This site asks a binder to solve two chemical problems at once: satisfying the backbone hydrogen bonds of an exposed strand, and covering nearby loops where greasy side chains lie among polar and charged ones. It belongs to the nucleotidyl transferase AbiEii, the toxin of a type IV toxin-antitoxin system from Bacteroidota. All structures and binding effects described here were predicted by computer, and none was measured experimentally.

Target sequence: MDVFDEQMLSIWKAFKTHNLAYIMVGGFAVNLHGFQRTTGDVDIWIKDSKENRHAFTQCLQALNYADLPQIETIDFVPGFTTFLLNSGIELDIMTWLKGFDQEDFDNCLAYASIAKIRELEIPFLHINHLLEAKKATSRPKDLIDIIELEKIRKERTD

Starting minibinder: RIHEVRFHFDDEDEMKATAKKLRKALKKDKGLKWSELKILPPQKDDNGDEYFVIRVRFERADQ

A model of the two together, with the target as the first chain:
């Protein structure tokens, strides 16, 4: 599954249309930085505000997800929430990212890398912040990602 | 159409408290044709750490 697939484009279009404040994280962010490996889930960190939770609900409606008002009112406690989309894509939504405080969201978004697909701009976690997140989780898969991302960062002029 | 959402938790007590709130809210929602809330068996991640999952499936009448 690729960030540029047509079924993924509907997700990014919905996010743009409703002005969702989000940052793509996890395996797709690793892929976008240049280390291609299999990933099955779309991992999205969203800003935890009333306005942004409402924007997310509108995004779900645009993706033909039936209304469930309880989604807006449930605290996204430590962890994440998975929405099984009609396309079969699992959309993982978190308002909290391990290694970061909630107040860090705006700063991470300001530094986020941008993937451009047609007229869509998809923010994904800056390589330094992605490395911080991977080091905070330290799973065996994360250790491989850390090694490869550090190689990529060393080769960059930015 | 039947929709599915899964809520993931690091803390069992937070999961149980959320499950109570969700059950109550689902019973109050008169627009649901059908809903099911299931607490899945405890799961383990790649590091062997436990996590807890609430699975909600639902179908909304006429919507």
């Amino acid at each position: 599954m690729d960030v540029f697939d047509e079924q993924m484009l509907s997700i990014w279009k919905a996010f743009k249309t409703h002005n969702l404040a989000y940052i793509m994280v996890g395996g797709f962010a690793v892929n976008l930085h240049g280390f291609q490996r299999t990933t099955g889930d779309v991992d999205i960190w969203i800003k935890d505000s009333k306005e942004n939770r409402h924007a997310f609900t509108q995004c779900l409606q645009a993706l033909n997800y039936a209304d469930l008002p309880q989604i807006e009112t449930i605290d996204f406690v430590p962890g994440f929430t998975t929405f099984l989309l009609n396309s079969g894509i699992e959309l993982d939504i978190m308002t909290w990212l391990k290694g970061f405080d909630q107040e860090d969201f705006d700063n991470c978004l300001a530094y986020a890398s941008i993937a451009k697909i047609r007229e869509l701009e998809i923010p994904f976690l800056h390589i330094n912040h992605l490395l911080e997140a991977k080091k905070a989780t330290s799973r065996p898969k994360d250790l491989i990602d850390i090694i490869e991302l550090e190689k990529i960062r060393k080769e960059r002029t930015d | 159409r039947i929709h599915e959402v899964r809520f993931h938790f690091d803390d069992e007590d937070e999961m149980k408290a959320t499950a109570k709130k969700l059950r109550k809210a689902l019973k109050k929602d008169k627009g649901l044709k059908w809903s099911e809330l299931k607490i899945l068996p405890p799961q383990k991640d790649d590091n062997g750490d436990e996590y807890f999952v609430i699975r909600v499936r639902f179908e909304r009448a006429d919507q």

The binder ran from residue 1 to 63, and every higher number below belongs to the target. Its first strand paired with the target's Phe80 to Leu84, its helix lay against Gln70 and Ile74, and its fourth strand met the loop from Tyr65 to Leu68. Each step was compared with the parent, the best design up to that point.

## Step 1: Positions 3, 14, 24 and 36

Histidine 3 to asparagine, glutamate 14 to aspartate, lysine 24 to alanine and glutamate 36 to isoleucine together ranked about level with the parent, which was retained. Asn3 still rested on the target's Tyr65 but gave up the packing and backbone hydrogen bond with Ala66, suggesting that these were dispensable. The other positions made little or no contact.

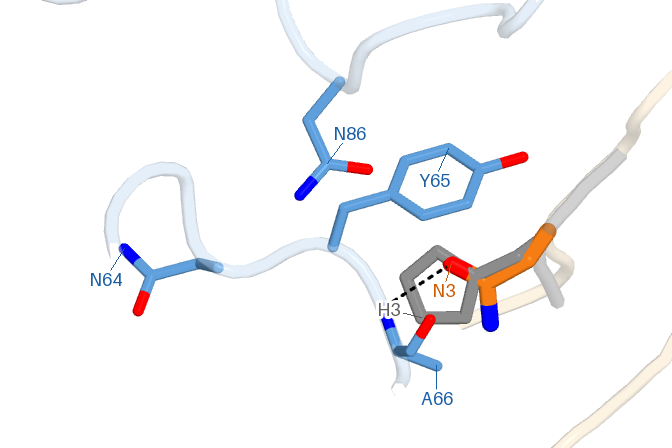
Histidine 3 to asparagine, with the old side chain gray, the new one orange, and target residues Asn64, Tyr65, Ala66 and Asn86 blue. Only one of the repeated predictions is pictured each time, with dashes for its possible hydrogen bonds; a bond that most other predictions lack is treated as absent in the text.

## Step 2: Position 6

Arginine 6 to leucine, in the first strand, ranked worse. Leucine preserved the backbone pairing and packing with the target's Thr82, but an uncharged side chain could not replace the salt bridge to Glu90, the likely cost. Packing by the binder's Glu4 and Asn47 also lapsed.

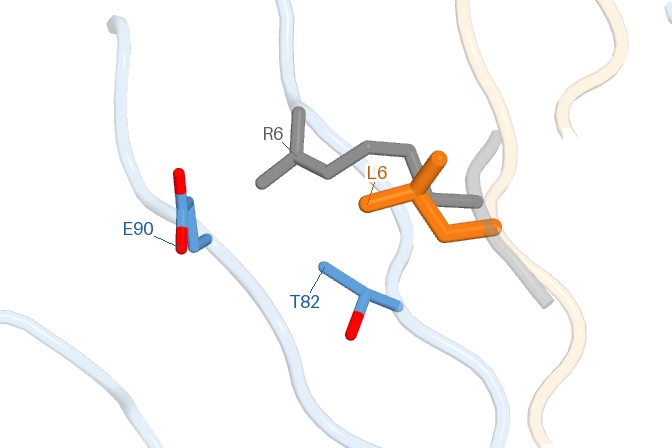
Arginine 6 to leucine beside target Thr82 and Glu90.

## Step 3: Positions 3 and 6

Combining histidine 3 to tyrosine with arginine 6 to leucine also ranked worse. Tyr3 traded the Ala66 contacts for a hydrogen bond to the target's Asn64 backbone, which apparently did not make up for the missing Glu90 salt bridge.

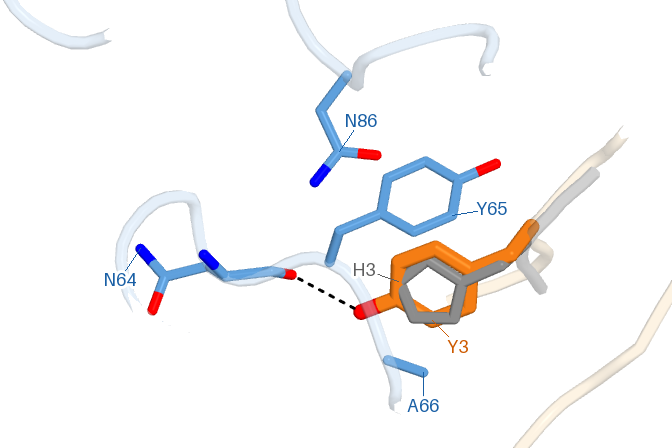
Histidine 3 to tyrosine near target Asn64, Tyr65 and Ala66.

## Step 4: Positions 14, 16, 57 and 58

Glutamate 14 to aspartate, lysine 16 to arginine, arginine 57 to tryptophan and phenylalanine 58 to tyrosine left the ranking essentially unchanged and were not kept. Of these, only Tyr58 in the fourth strand engaged the target. It stayed on Ala66 and Leu68 and swapped packing on Tyr65 for a hydrogen bond to the Ala66 backbone, perhaps an even exchange.

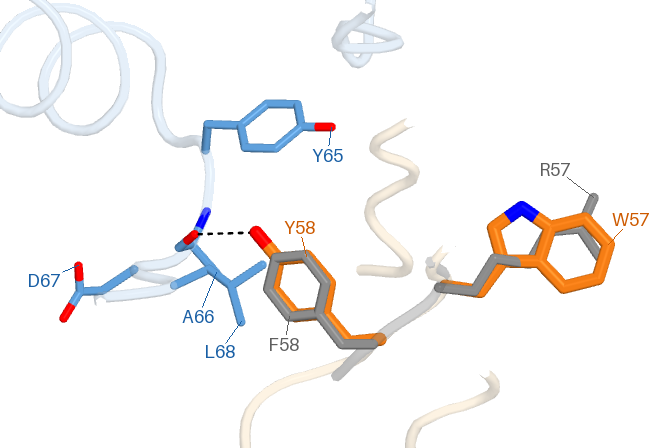
Phenylalanine 58 to tyrosine and arginine 57 to tryptophan, with target Tyr65 through Leu68.

## Step 5: Positions 4, 6, 14 and 60

With glutamate 4 to methionine, arginine 6 to threonine, glutamate 14 to isoleucine and arginine 60 to tyrosine, the design ranked far worse. It could not be placed reliably on the target, so its contacts were unknown. Removing the arginines that had bonded to Glu90 and the Asp67 backbone may have contributed.

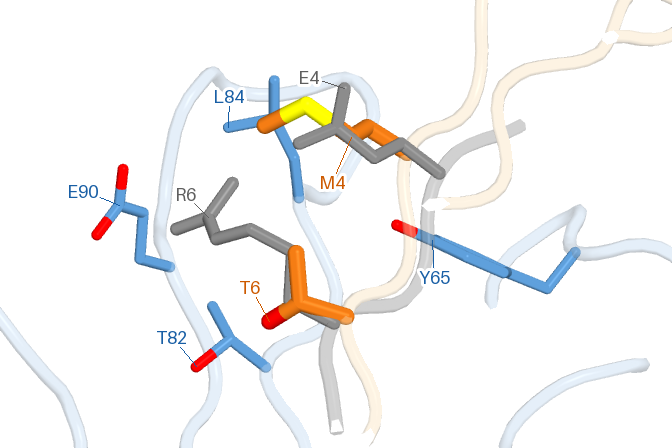
Glutamate 4 to methionine and arginine 6 to threonine, with target Tyr65, Thr82, Leu84 and Glu90.

## Step 6: Positions 6, 8, 14 and 47

Arginine 6 to lysine, histidine 8 to tyrosine, glutamate 14 to tyrosine and asparagine 47 to threonine ranked far worse as a set. In the parent, Arg6 and His8 had paired with the target strand while Asn47 touched Arg139. The variant's binding geometry was too uncertain to show which mutation did the harm.

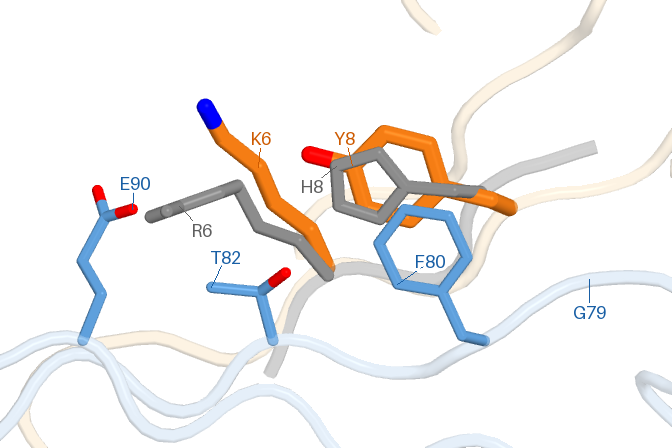
Histidine 8 to tyrosine and arginine 6 to lysine, with target Phe80, Thr82 and Glu90.

## Step 7: Positions 2, 6, 7 and 26

Isoleucine 2 to threonine, arginine 6 to leucine, phenylalanine 7 to tyrosine and leucine 26 to tyrosine ranked better, and all four entered the new parent. On the helix, Leu26 had only grazed the target's Leu68 and Gln70, whereas the longer aromatic side chain packed against both.

That gain plausibly outweighed several losses, although this step alone could not assign credit. Leu6 lacked the Glu90 salt bridge, Tyr7 kept Thr81 but left Ile74, and Glu4 came away from Leu84. Thr2 made no lasting contact.

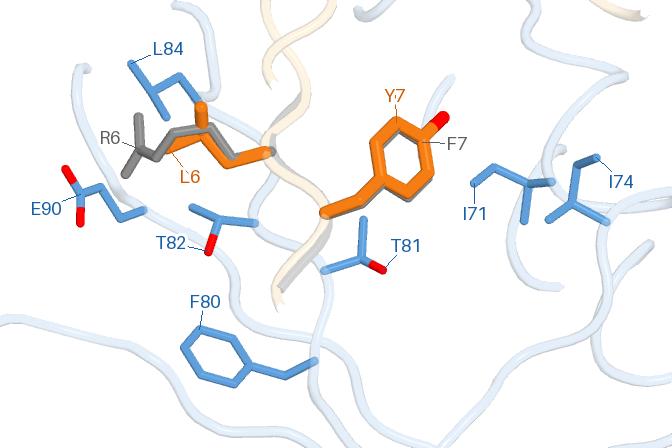
Arginine 6 to leucine and phenylalanine 7 to tyrosine, with target Ile74, Thr81, Thr82 and Glu90.

## Step 8: Position 26

Reverting tyrosine 26 to leucine ranked far worse. Packing on the target's Leu68 and Gln70 faded, and the binder's Asp29 lost its hydrogen bond to Gln70. This isolated Tyr26 as important, probably because its ring spanned a gap that leucine could not.

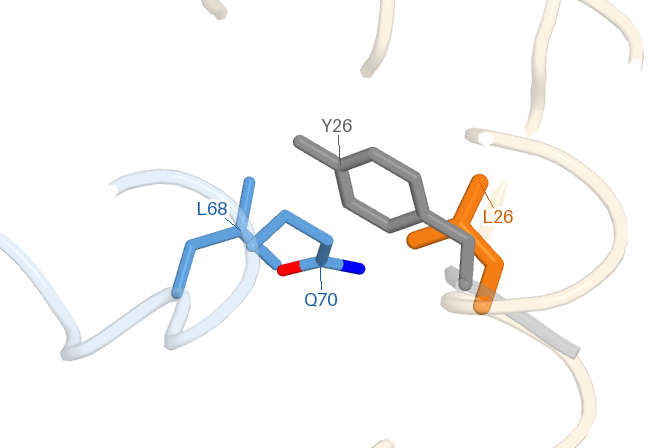
Tyrosine 26 to leucine opposite target Leu68 and Gln70.

## Step 9: Position 60

Changing arginine 60 to isoleucine, in the fourth strand, made the design rank far worse. Arginine had lain along the target's Asp67 and hydrogen-bonded to its backbone. Isoleucine, whose side chain has no donor, packed on Tyr65 and Ala66 instead, apparently a poor substitute for that polar attachment.

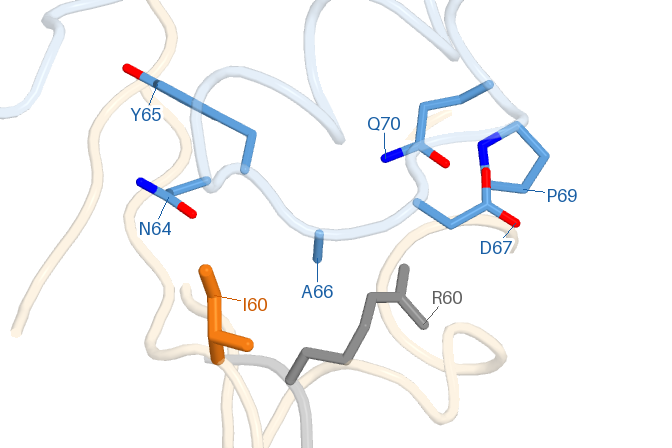
Arginine 60 to isoleucine near target Tyr65, Ala66 and Asp67.

## Step 10: Position 24

Lysine 24 to alanine ranked better and was carried forward. Neither residue made a steady contact with the target, so the effect seemed indirect. Alanine favors helices and may have steadied this one. Elsewhere, Glu4 regained its backbone pairing with the target's Leu84, and Tyr7 picked up Val77.

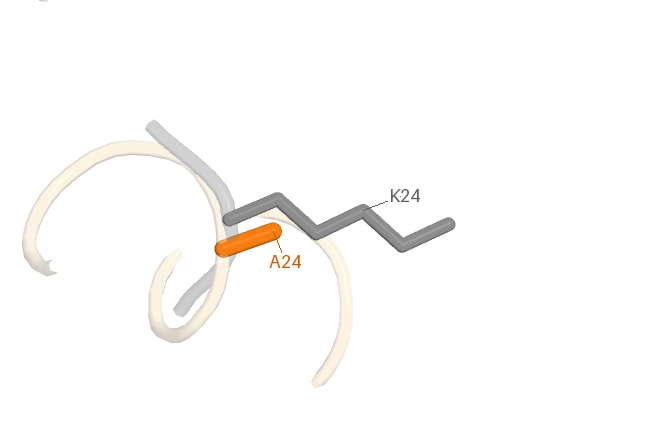
Lysine 24 to alanine, with no target residue near enough to draw.

## Step 11: Positions 1 and 6

Arginine 1 to glutamine with leucine 6 to arginine ranked better, giving a new parent. Gln1 let go of the target's Asn86, while Arg6 restored the Glu90 salt bridge and stayed on Thr82. The two mutations were not separated, but step 2 pointed to the charge pair as the likelier benefit.

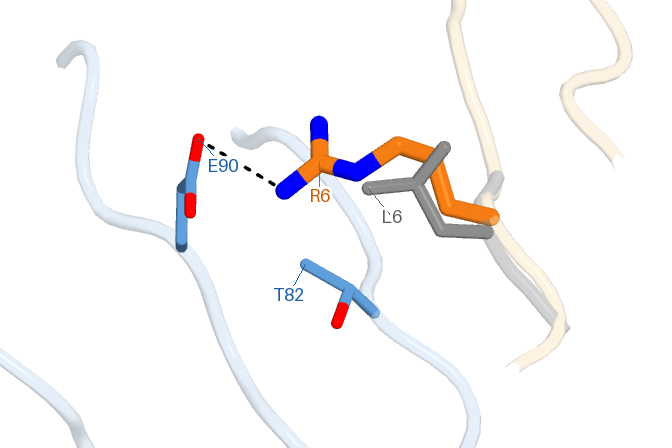
Leucine 6 to arginine beside target Thr82 and Glu90.

## Step 12: Positions 6, 8, 9 and 60

A variant carrying arginine 6 to asparagine, histidine 8 to tyrosine, phenylalanine 9 to alanine and arginine 60 to lysine ranked far worse. Asn6 lost the Glu90 bridge and Thr82 packing, Tyr8 lost histidine's hydrogen bond to Thr82, and Lys60 moved from Asp67 to Ala66. Ala9 still touched Val77, but the binder's Asp10 lost its salt bridge to Lys98. Backbone pairing survived, suggesting that it needed side-chain support, though no one loss could be blamed.

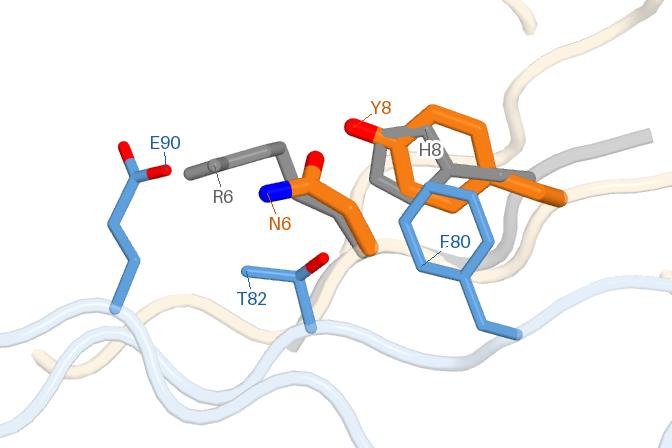
Histidine 8 to tyrosine and arginine 6 to asparagine, with target Phe80, Thr82 and Glu90.

## Step 13: Positions 9, 14, 46 and 47

Phenylalanine 9 to aspartate, glutamate 14 to aspartate, aspartate 46 to leucine and asparagine 47 to tyrosine ranked far worse. The short aspartates largely withdrew from the target's Val77 and Pro78, and the Lys98 salt bridge broke. In the binder's loop, Leu46 made no contact and Tyr47 remained on Arg139 and Pro140. Since Asp14 had been tolerated earlier, a charge at position 9 beside nonpolar Val77 was a reasonable but unproven suspect.

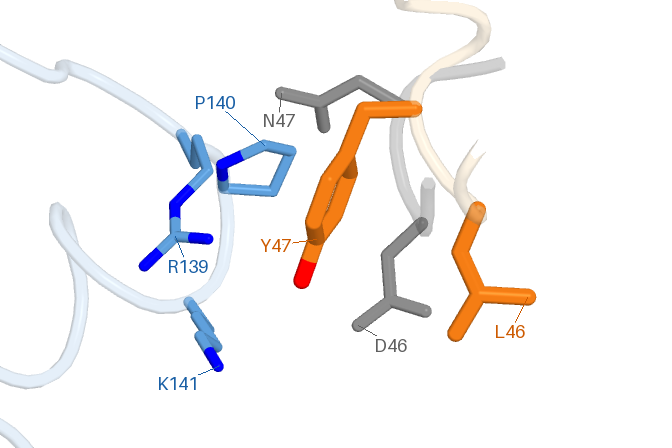
Asparagine 47 to tyrosine and aspartate 46 to leucine, with target Arg139, Pro140 and Lys141.

## Step 14: Position 26

Tyrosine 26 to leucine, tried on the newer parent, again ranked far worse. Contact with the target's Leu68 and Gln70 dwindled, Tyr7 and Phe9 left Val77, and Asp10 parted from Lys98. Such distant losses suggested that Tyr26 helped seat the whole binder.

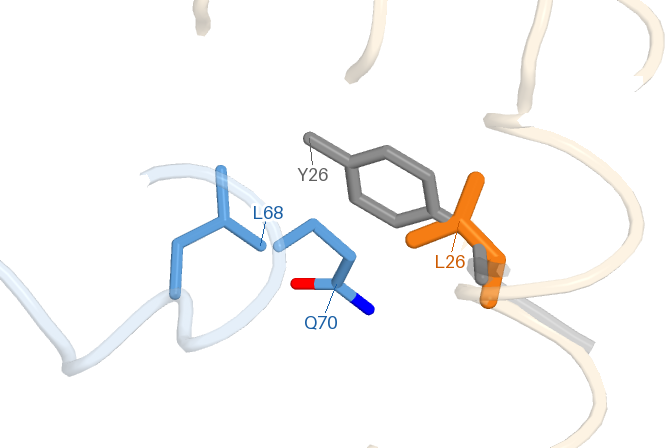
Tyrosine 26 to leucine, with target Leu68 and Gln70.

## Step 15: Position 14

The charge reversal of glutamate 14 to arginine, on the helix, ranked worse. Both residues packed on the target's Pro78, so that contact did not explain the drop. A shift in the first strand may have, since Tyr7 and Phe9 lost Val77 and His8 lost its bond to Thr82.

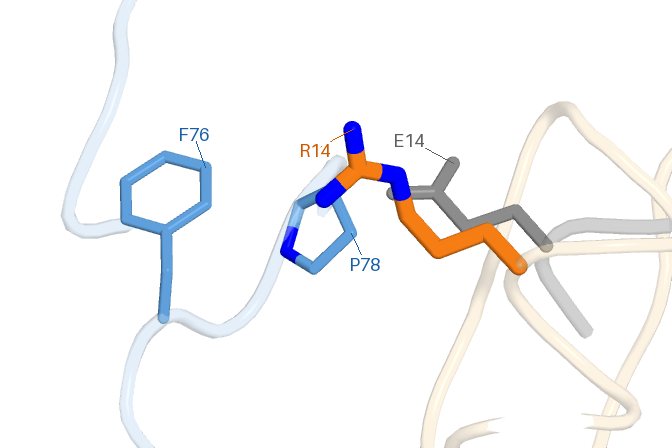
Glutamate 14 to arginine near target Phe76 and Pro78.

## Step 16: Position 3

On its own, histidine 3 to asparagine ranked about the same, and the parent stayed. Asn3 kept the packing on the target's Tyr65 and Ala66 and added a hydrogen bond to the Ala66 backbone. Such a bond may gain little when it merely replaces one to water.

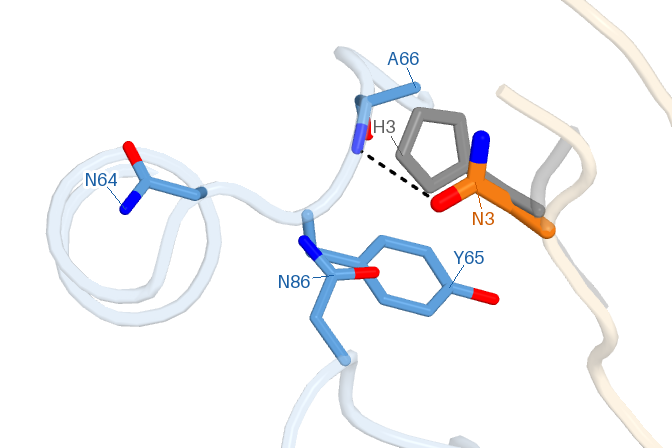
Histidine 3 to asparagine beside target Asn64, Tyr65 and Ala66.

## The resulting design

The best design came from step 11 and ranked far better than the start, with a confidently predicted interface. It carried Gln1, Thr2, Tyr7, Ala24 and Tyr26, with the original Arg6 restored.

Final sequence: QTHEVRYHFDDEDEMKATAKKLRAAYKKDKGLKWSELKILPPQKDDNGDEYFVIRVRFERADQ

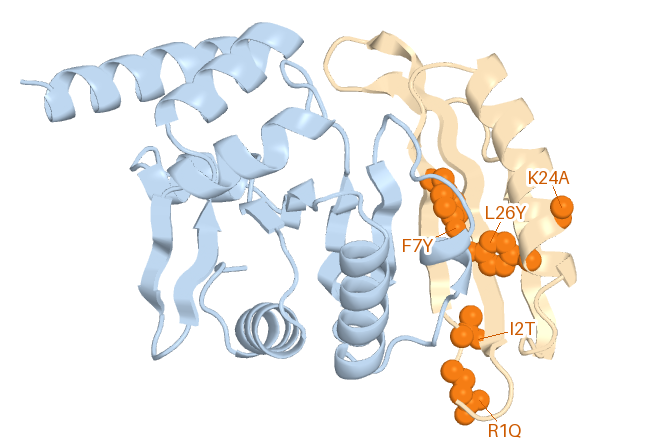
The final complex, with the target pale blue, the binder pale orange and side chains that differ from the start as orange spheres.

The predictions favored a binder strand paired through positions 4, 6 and 8 with the target's Leu84, Thr82 and Phe80. Three side chains had the clearest support: tyrosine at 26 to reach Leu68 and Gln70, arginine at 60 to bond to the Asp67 backbone, and arginine at 6 to pair with Glu90. Alanine at 24 helped from outside the interface. Less direct evidence favored aromatics at 7 and 9 over Val77, histidine at 8 beside Thr82, and aspartate at 10 facing Lys98, while position 3 accepted histidine or asparagine.

For predicted binding, the choices to avoid were leucine at 26, aliphatic replacements for Arg6 or Arg60, and arginine at 14.